Scientist: The target is a rhodanese domain protein from Eubacteriales: MNEFRNINVNELEDIMDKINLIDIREKDEYELKSLKYTKNIPMHELLENYDDYLNTDEEYYLICETGRRSFITAAELADAGYRVINVSGGTSGYLGEKLN

The starting minibinder is: MSRAELRRAILERLKRLGRSNTESVEELQEALAQILELTGEGDVRGAIELIETAENPFVRYFLLYQLAKRLEARGEDPEEVLRRMRAQ

Predicted complex (target, then binder):
Amino acid sequence: MNEFRNINVNELEDIMDKINLIDIREKDEYELKSLKYTKNIPMHELLENYDDYLNTDEEYYLICETGRRSFITAAELADAGYRVINVSGGTSGYLGEKLN
Amino acid sequence: MSRAELRRAILERLKRLGRSNTESVEELQEALAQILELTGEGDVRGAIELIETAENPFVRYFLLYQLAKRLEARGEDPEEVLRRMRAQ
């Protein structure tokens, strides 16, 4: 198992527009409330097709509602050789105003 | 192909559980470290005990997912292994 880090969503405030931030929630969750500068790729679609979406040379931050689904996803992608970071706290824990 | 049915079922359960309420990511990190150590040592019995003592349902299913994945990687059928262990 390759390692990956966790970072709290509120630590992203100043870099959010400079990173690859993927929201792995379902479309209905994403449309209801989501952070700016994110790309929505639902968990199953990402896990089944990651070589179409990701490059091993780039780093990707994964966010979901609370950090749990993205933790599982990060574990799988890290095991597959990708550079990933889990965003703990998720969308529900975000205290800022950079919302879609 | 059919070997992965258990893992897919567990993943679907985790997806649904993950939509609801919050639990600490730290608990998941600790659980992952423990299951990796136990399975790396070939201690399947220890891994099952870890799963059975986990009180958080999300953590329990995550651990079960990890065990099933590692048993499959060794050519074993996770459902058969778990059935054999519960019969004891």

All structures and outcomes here are computed predictions, with nothing measured in a lab.

The first mutant is E12N, in helix 1, where binder Glu12 grazes target His44. I claim it is predicted to bind better than the start. Agree or disagree?

Colleague: Disagree; the predictions are about equal. Asn12 also just brushes that histidine, so this acid seems to contribute little. We keep the starting design.

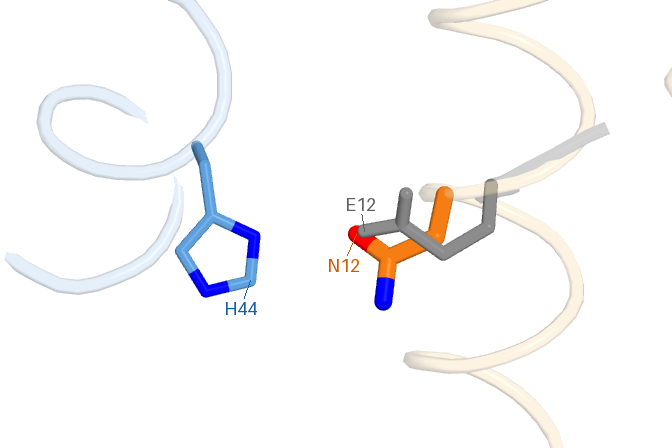
E12N beside target His44, with the old side chain gray, the new one orange and target residues blue. Only one of the repeated predictions is pictured each time, with dashes for its possible hydrogen bonds; some don't hold up in repeat predictions, and the text doesn't count them.

Scientist: Binder Glu23, in the loop after helix 1, rests against target Arg68. Does E23Q improve predicted binding?

Colleague: No, it's much the same, so Glu23 stays. Gln23 only skims the arginine, suggesting that the negative charge is dispensable.

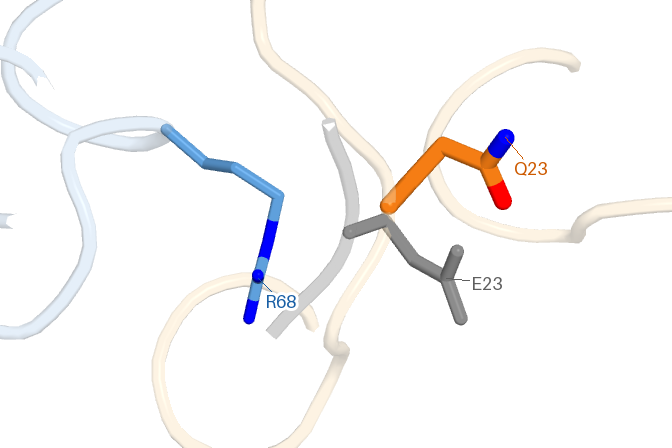
E23Q beside target Arg68.

Scientist: Binder Lys15, in helix 1, forms a salt bridge with target Glu26. With K15A, would the modelled hold be firmer?

Colleague: Yes, firmer, and this becomes the current lead. Ala15 sits against target Met43, and binder Leu11 and Phe62 gain contacts with target Glu76 and Ala75, respectively. A small side chain may let the helix settle better, outweighing the lost salt bridges to target Glu26 and, from binder Arg19, to target Asp28.

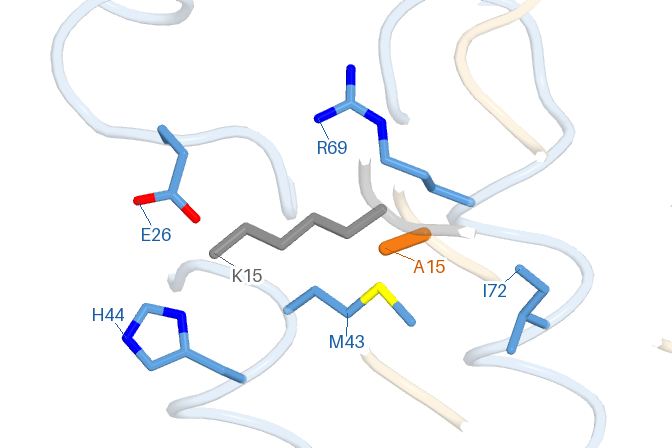
K15A among target Glu26, Met43 and His44.

Scientist: In helix 1, binder Arg7 pairs with target Glu76; in helix 2, binder Leu36 touches target Met1. Would you agree that R7M+L36V is a better predicted binder?

Colleague: I disagree; it comes out worse, with no reliable placement on the target. Methionine cannot keep the salt bridge, but either replacement could be responsible.

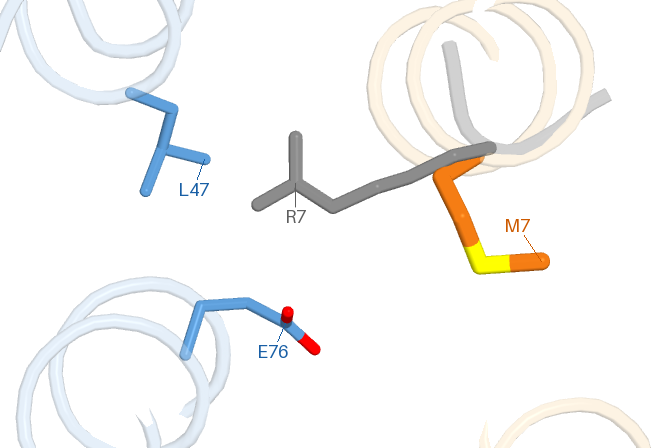
R7M near target Leu47 and Glu76.

Scientist: Binder Arg8 and Arg19, in helix 1, form salt bridges with target Glu48 and Glu29. Does R8H+R19Y make a better binder?

Colleague: No real difference is predicted, so both arginines stay. His8 hydrogen-bonds to target His44, while Tyr19 bonds to target Asn6 and meets target Phe71 in a shifted pose. These contacts may roughly repay the lost charge pairs.

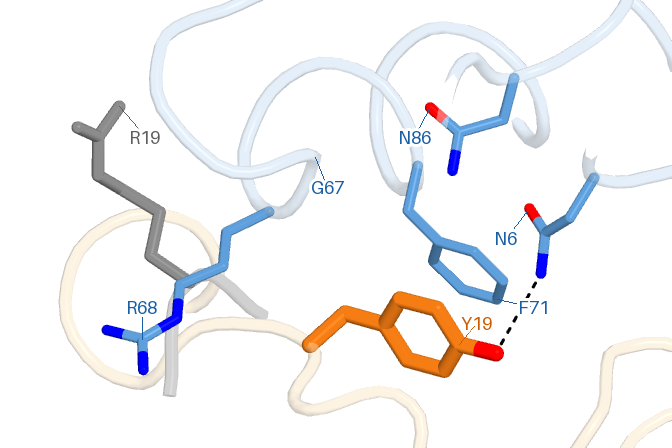
R19Y near target Asn6 and Phe71, with the old binder laid onto the new pose.

Scientist: Binder Ala15 touches target Met43, and binder Leu28, in helix 2, touches target Phe71. Would A15Y+L28Y hold on more firmly?

Colleague: No, less firmly, the prediction says. Tyr15 reaches target Met43, His44 and Arg69, while Tyr28 adds a hydrogen bond to target Arg68. Despite those contacts, the extra bulk at either position may disturb how the helices sit.

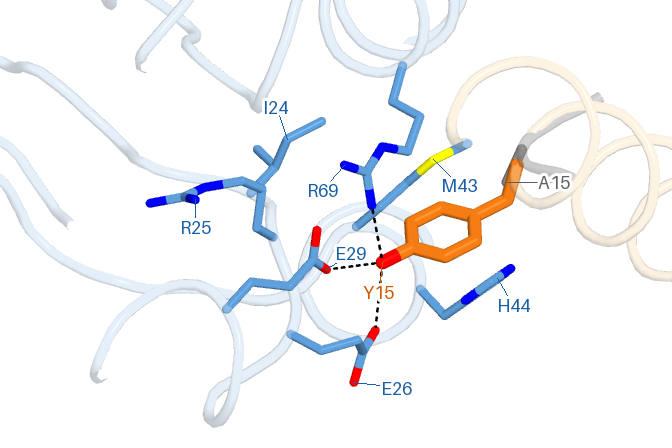
A15Y among target Met43, His44 and Arg69.

Scientist: R7A+V25A changes binder Arg7, paired with target Glu76, and binder Val25, in helix 2 against target Asn6, Gly67 and Phe71. Suppose I call it a better binder.

Colleague: I'd disagree; it is predicted to be far worse, with no dependable bound arrangement. Alanine removes both a charge and some hydrophobic surface, and their costs cannot be separated here.

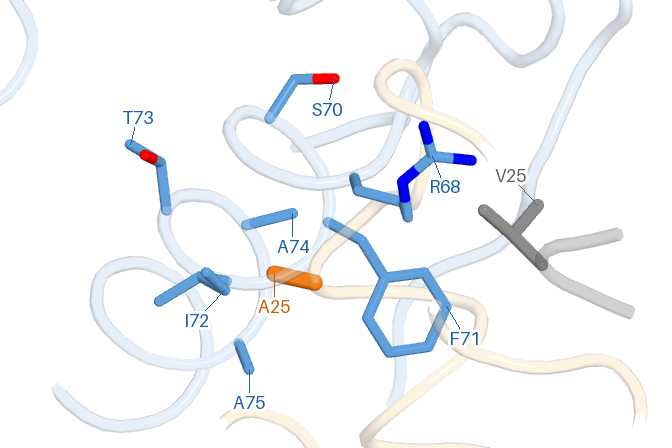
V25A near target Arg68 and Phe71, with the mutant laid onto the earlier design's pose.

Scientist: Binder Tyr61, in helix 4, has no consistent contact with the target. Does Y61F improve binding?

Colleague: No, predicted binding worsens. Phe61 makes no lasting contact either, and binder Gln29 loses a hydrogen bond to the backbone of target Phe4. Any role for the hydroxyl is probably indirect.

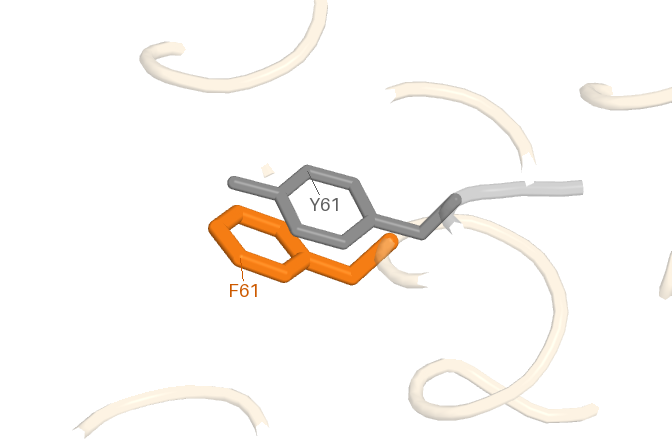
Y61F, with no target residue close enough to draw.

Scientist: In helix 4, binder Phe58 lies against target Arg68 and Ile72, and binder Phe62 covers target Phe71, Ile72 and Ala75. Would F58Y+F62E give a firmer grip?

Colleague: No, a far weaker one is predicted, and its position on the target is uncertain. Burying Glu62's charge against a hydrophobic patch is a plausible cause, though Tyr58 may contribute.

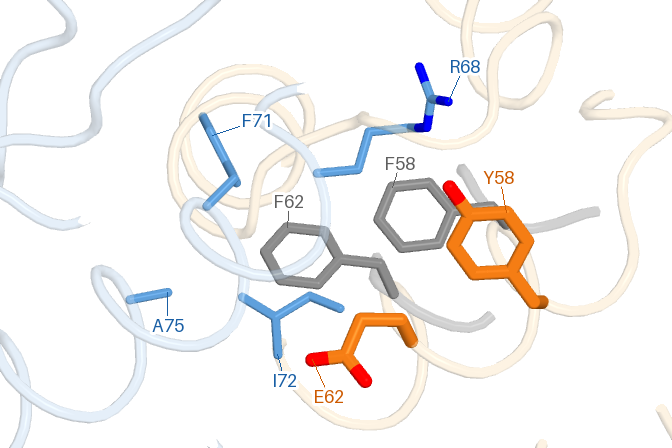
F58Y+F62E near target Arg68, Phe71, Ile72 and Ala75, with the mutant laid onto the earlier design's pose.

Scientist: Neither binder Glu12 nor Leu50, in helix 3, steadily touches the target in the current lead. My claim is that E12R+L50F binds better. Do you agree?

Colleague: Agreed, as a prediction, and both replacements carry forward. Arg12 lightly touches target Glu48, binder Arg8 now rests against that glutamate, and Phe50 makes no regular contact. Positive charge may suit this acidic spot, but Phe50 could also help from within the binder.

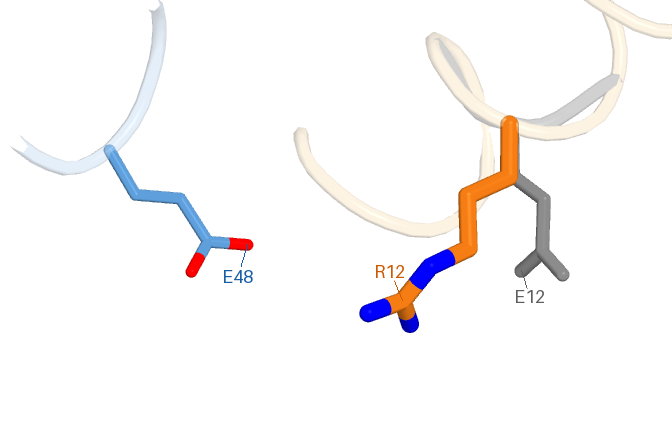
E12R beside target Glu48.

Scientist: In the loop, binder Asn21 has a backbone hydrogen bond with target Arg68; in helix 4, binder Tyr65 hydrogen-bonds to target Glu76. Does N21Q+Y65D make a better binder?

Colleague: No, a far worse one by prediction, with no trustworthy pose. Asp65 would put one acid near another, and Gln21 might disturb the loop. Either could explain it.

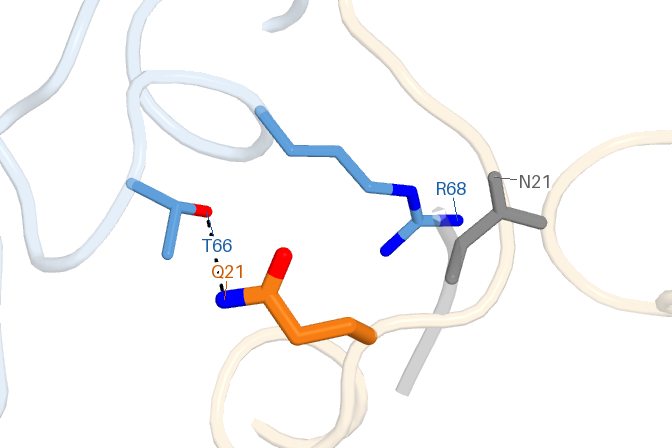
N21Q near target Thr66 and Arg68.

Scientist: Binder Leu36 touches target Met1, while binder Gln66, in helix 4, brushes target Ala75, Glu76 and Asp79. Would L36W+Q66D hold more tightly?

Colleague: No, the computed hold is far weaker, and no clear binding mode emerges. Asp66 may be repelled by those acids, or the tryptophan may be too large.

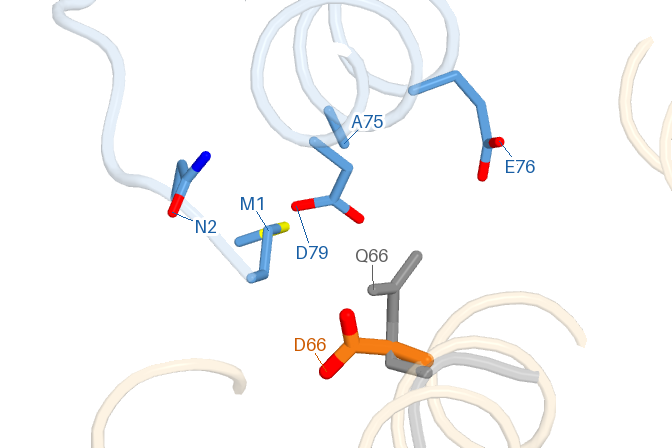
Q66D near target Ala75, Glu76 and Asp79.

Scientist: Binder Leu11, in helix 1, leans on target Glu76. I propose that L11W beats the current lead. Agree or disagree?

Colleague: Disagree; it is predicted to bind worse. Trp11 meets target Leu47 and Glu48 instead. Binder Arg7 loses its bridge to target Glu76, and binder Gly18 its backbone bond to target Arg68, so the large ring probably displaces the helix.

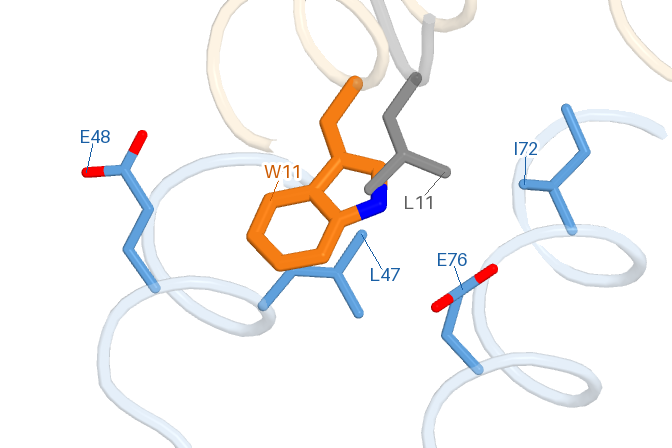
L11W among target Leu47, Glu48, Ile72 and Glu76.

Scientist: Binder Leu14, in helix 1, contacts target Ile72, and binder Leu36 contacts target Met1. Does L14V+L36V improve things?

Colleague: No, modelled binding is far worse, with no convincing placement. Valine is shorter than leucine and less suited to helices, which could matter at either site.

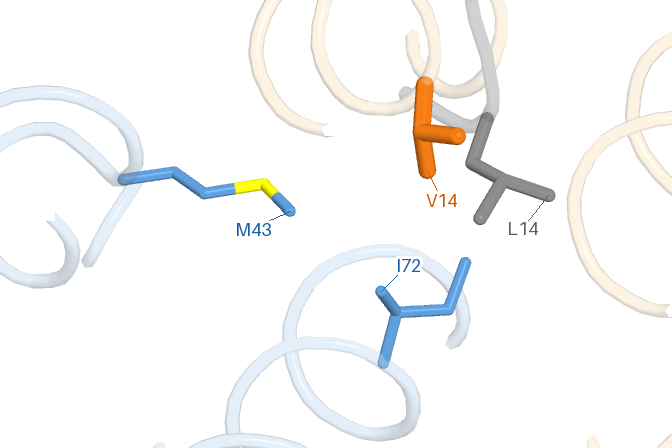
L14V near target Met43 and Ile72.

Scientist: Would L36T alone, at that same contact with target Met1, tighten the hold?

Colleague: Yes, the predicted hold is firmer, making this the current lead. Thr36 has no persistent target contact, so the contacts don't explain the gain. Touching target Met1 from here appears optional.

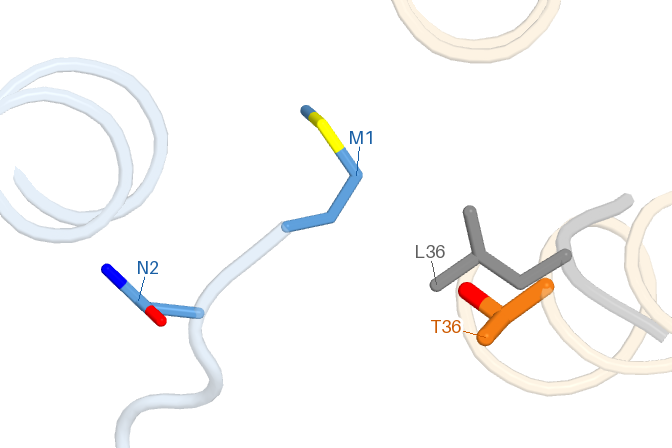
L36T near target Met1 and Asn2.

Scientist: Binder Tyr61 still lacks a steady target partner. Say I claim Y61F binds better in this background.

Colleague: I disagree; the prediction is again worse. Phe61 gains no contact, so the interface offers no explanation. Perhaps the hydroxyl supports the binder's own fold.

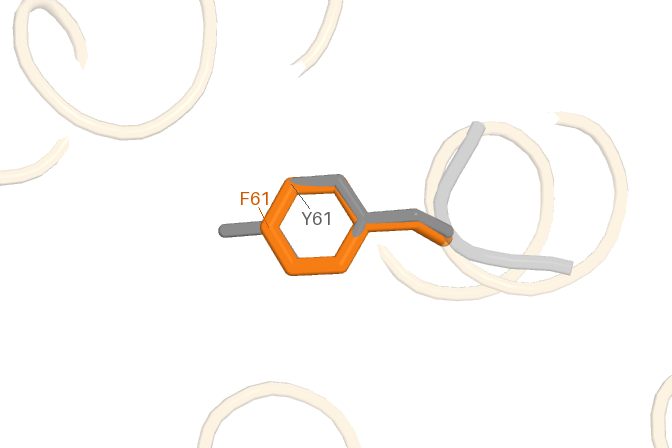
Y61F, with no target residue within drawing range.

Scientist: Binder Thr36 has no regular partner, and binder Phe58 lies against target Arg68 and Ile72. Does T36L+F58L make a better binder?

Colleague: Yes, it is predicted to, and it becomes the current lead. Leu36 regains target Met1, Leu58 keeps only target Arg68, and binder Arg70 gains a salt bridge with target Asp79. This mutant differs from the earlier Leu36 lead only by F58L, which points to that replacement. The smaller side chain may let helix 4 seat better.

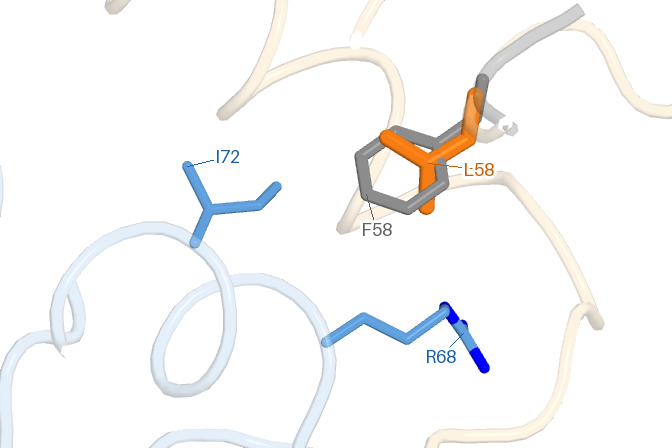
F58L near target Arg68 and Ile72.

Scientist: Binder Thr22, in the loop, only grazes target Arg68. With T22V, would the grip be firmer?

Colleague: No, it is expected to be far weaker. Val22 grazes the same arginine, so the contacts don't account for it. Valine swaps a hydroxyl for a methyl, and that hydroxyl may help shape the loop.

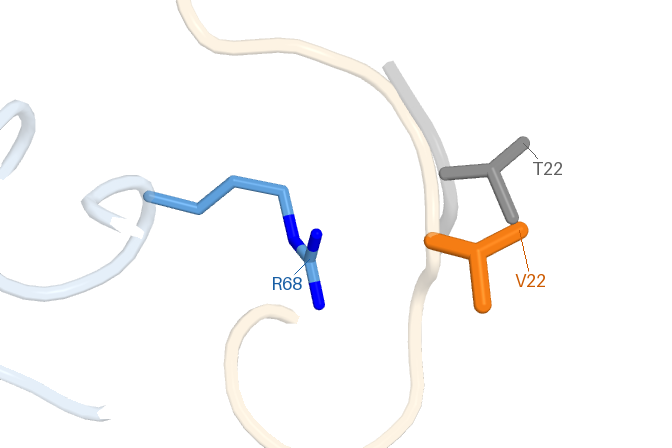
T22V beside target Arg68.

Scientist: Binder Val25 nestles against target Gly67, Phe71 and Ser88. I claim V25R is a better binder. Agree or disagree?

Colleague: Disagree; predicted binding is far worse. Arg25 lies against target Asn6 and Phe71, while binder Gly18 and Gln29 lose their hydrogen bonds to target Arg68 and Asn6. A long, charged side chain probably fits this tight spot poorly.

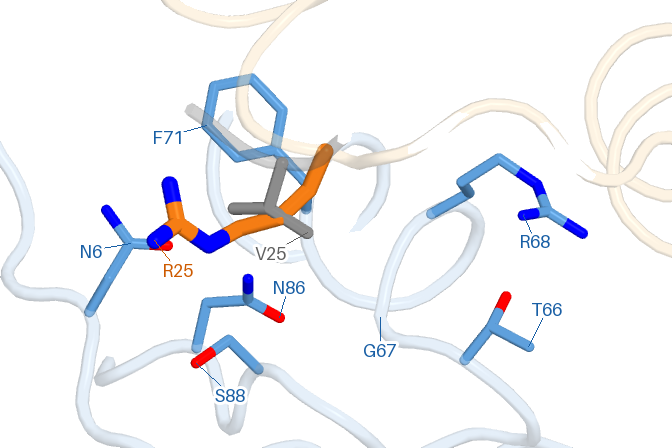
V25R among target Asn6, Gly67, Phe71 and Ser88.

Scientist: Which design is best overall?

Colleague: The one carrying E12R+K15A+L50F+F58L. It is predicted to bind far better than the start, with a confidently modelled interface. Its sequence is: MSRAELRRAILRRLARLGRSNTESVEELQEALAQILELTGEGDVRGAIEFIETAENPLVRYFLLYQLAKRLEARGEDPEEVLRRMRAQ

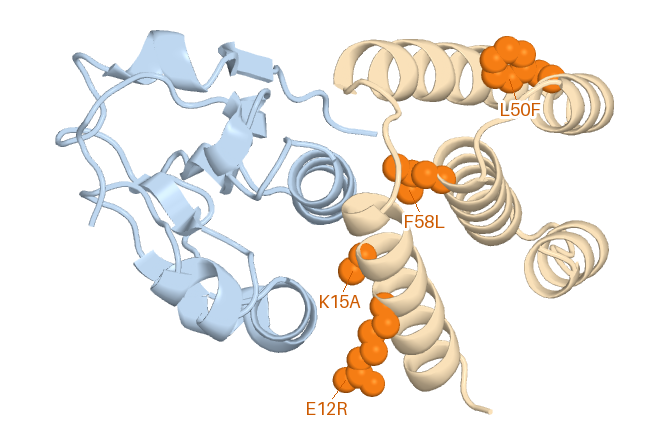
The final complex, with the target pale blue, the binder pale orange and side chains that differ from the start as orange spheres.

Scientist: What does this target want from a binder?

Colleague: The predictions favor hydrophobic cover over target Phe71, Ile72 and Ala75, supplied by binder Leu14, Val25, Leu28, Leu32 and Phe62. Modest size is preferred at several binder positions: alanine at 15 against target Met43, leucine at 11 and 58, and valine at 25. Target Arg68 takes backbone hydrogen bonds from binder Gly18, Asn21 and Glu23.

Around that center, the favored design meets acids with positive or hydrogen-bonding side chains. Binder Arg7, Tyr65 and Lys69 engage target Glu76, binder Lys69 and Arg70 engage target Asp79, and binder Arg8 and Arg12 engage target Glu48. Not every salt bridge is worth keeping, as binder Lys15 shows.

The predictions argue against tryptophan at binder position 11, arginine at 25, and removing the hydroxyls of binder Thr22 or Tyr61, however little they touch the target. Less certainly, because the replacements come in pairs, they disfavor losing binder Arg7, shortening binder Leu14, or placing acids at binder positions 62, 65 and 66.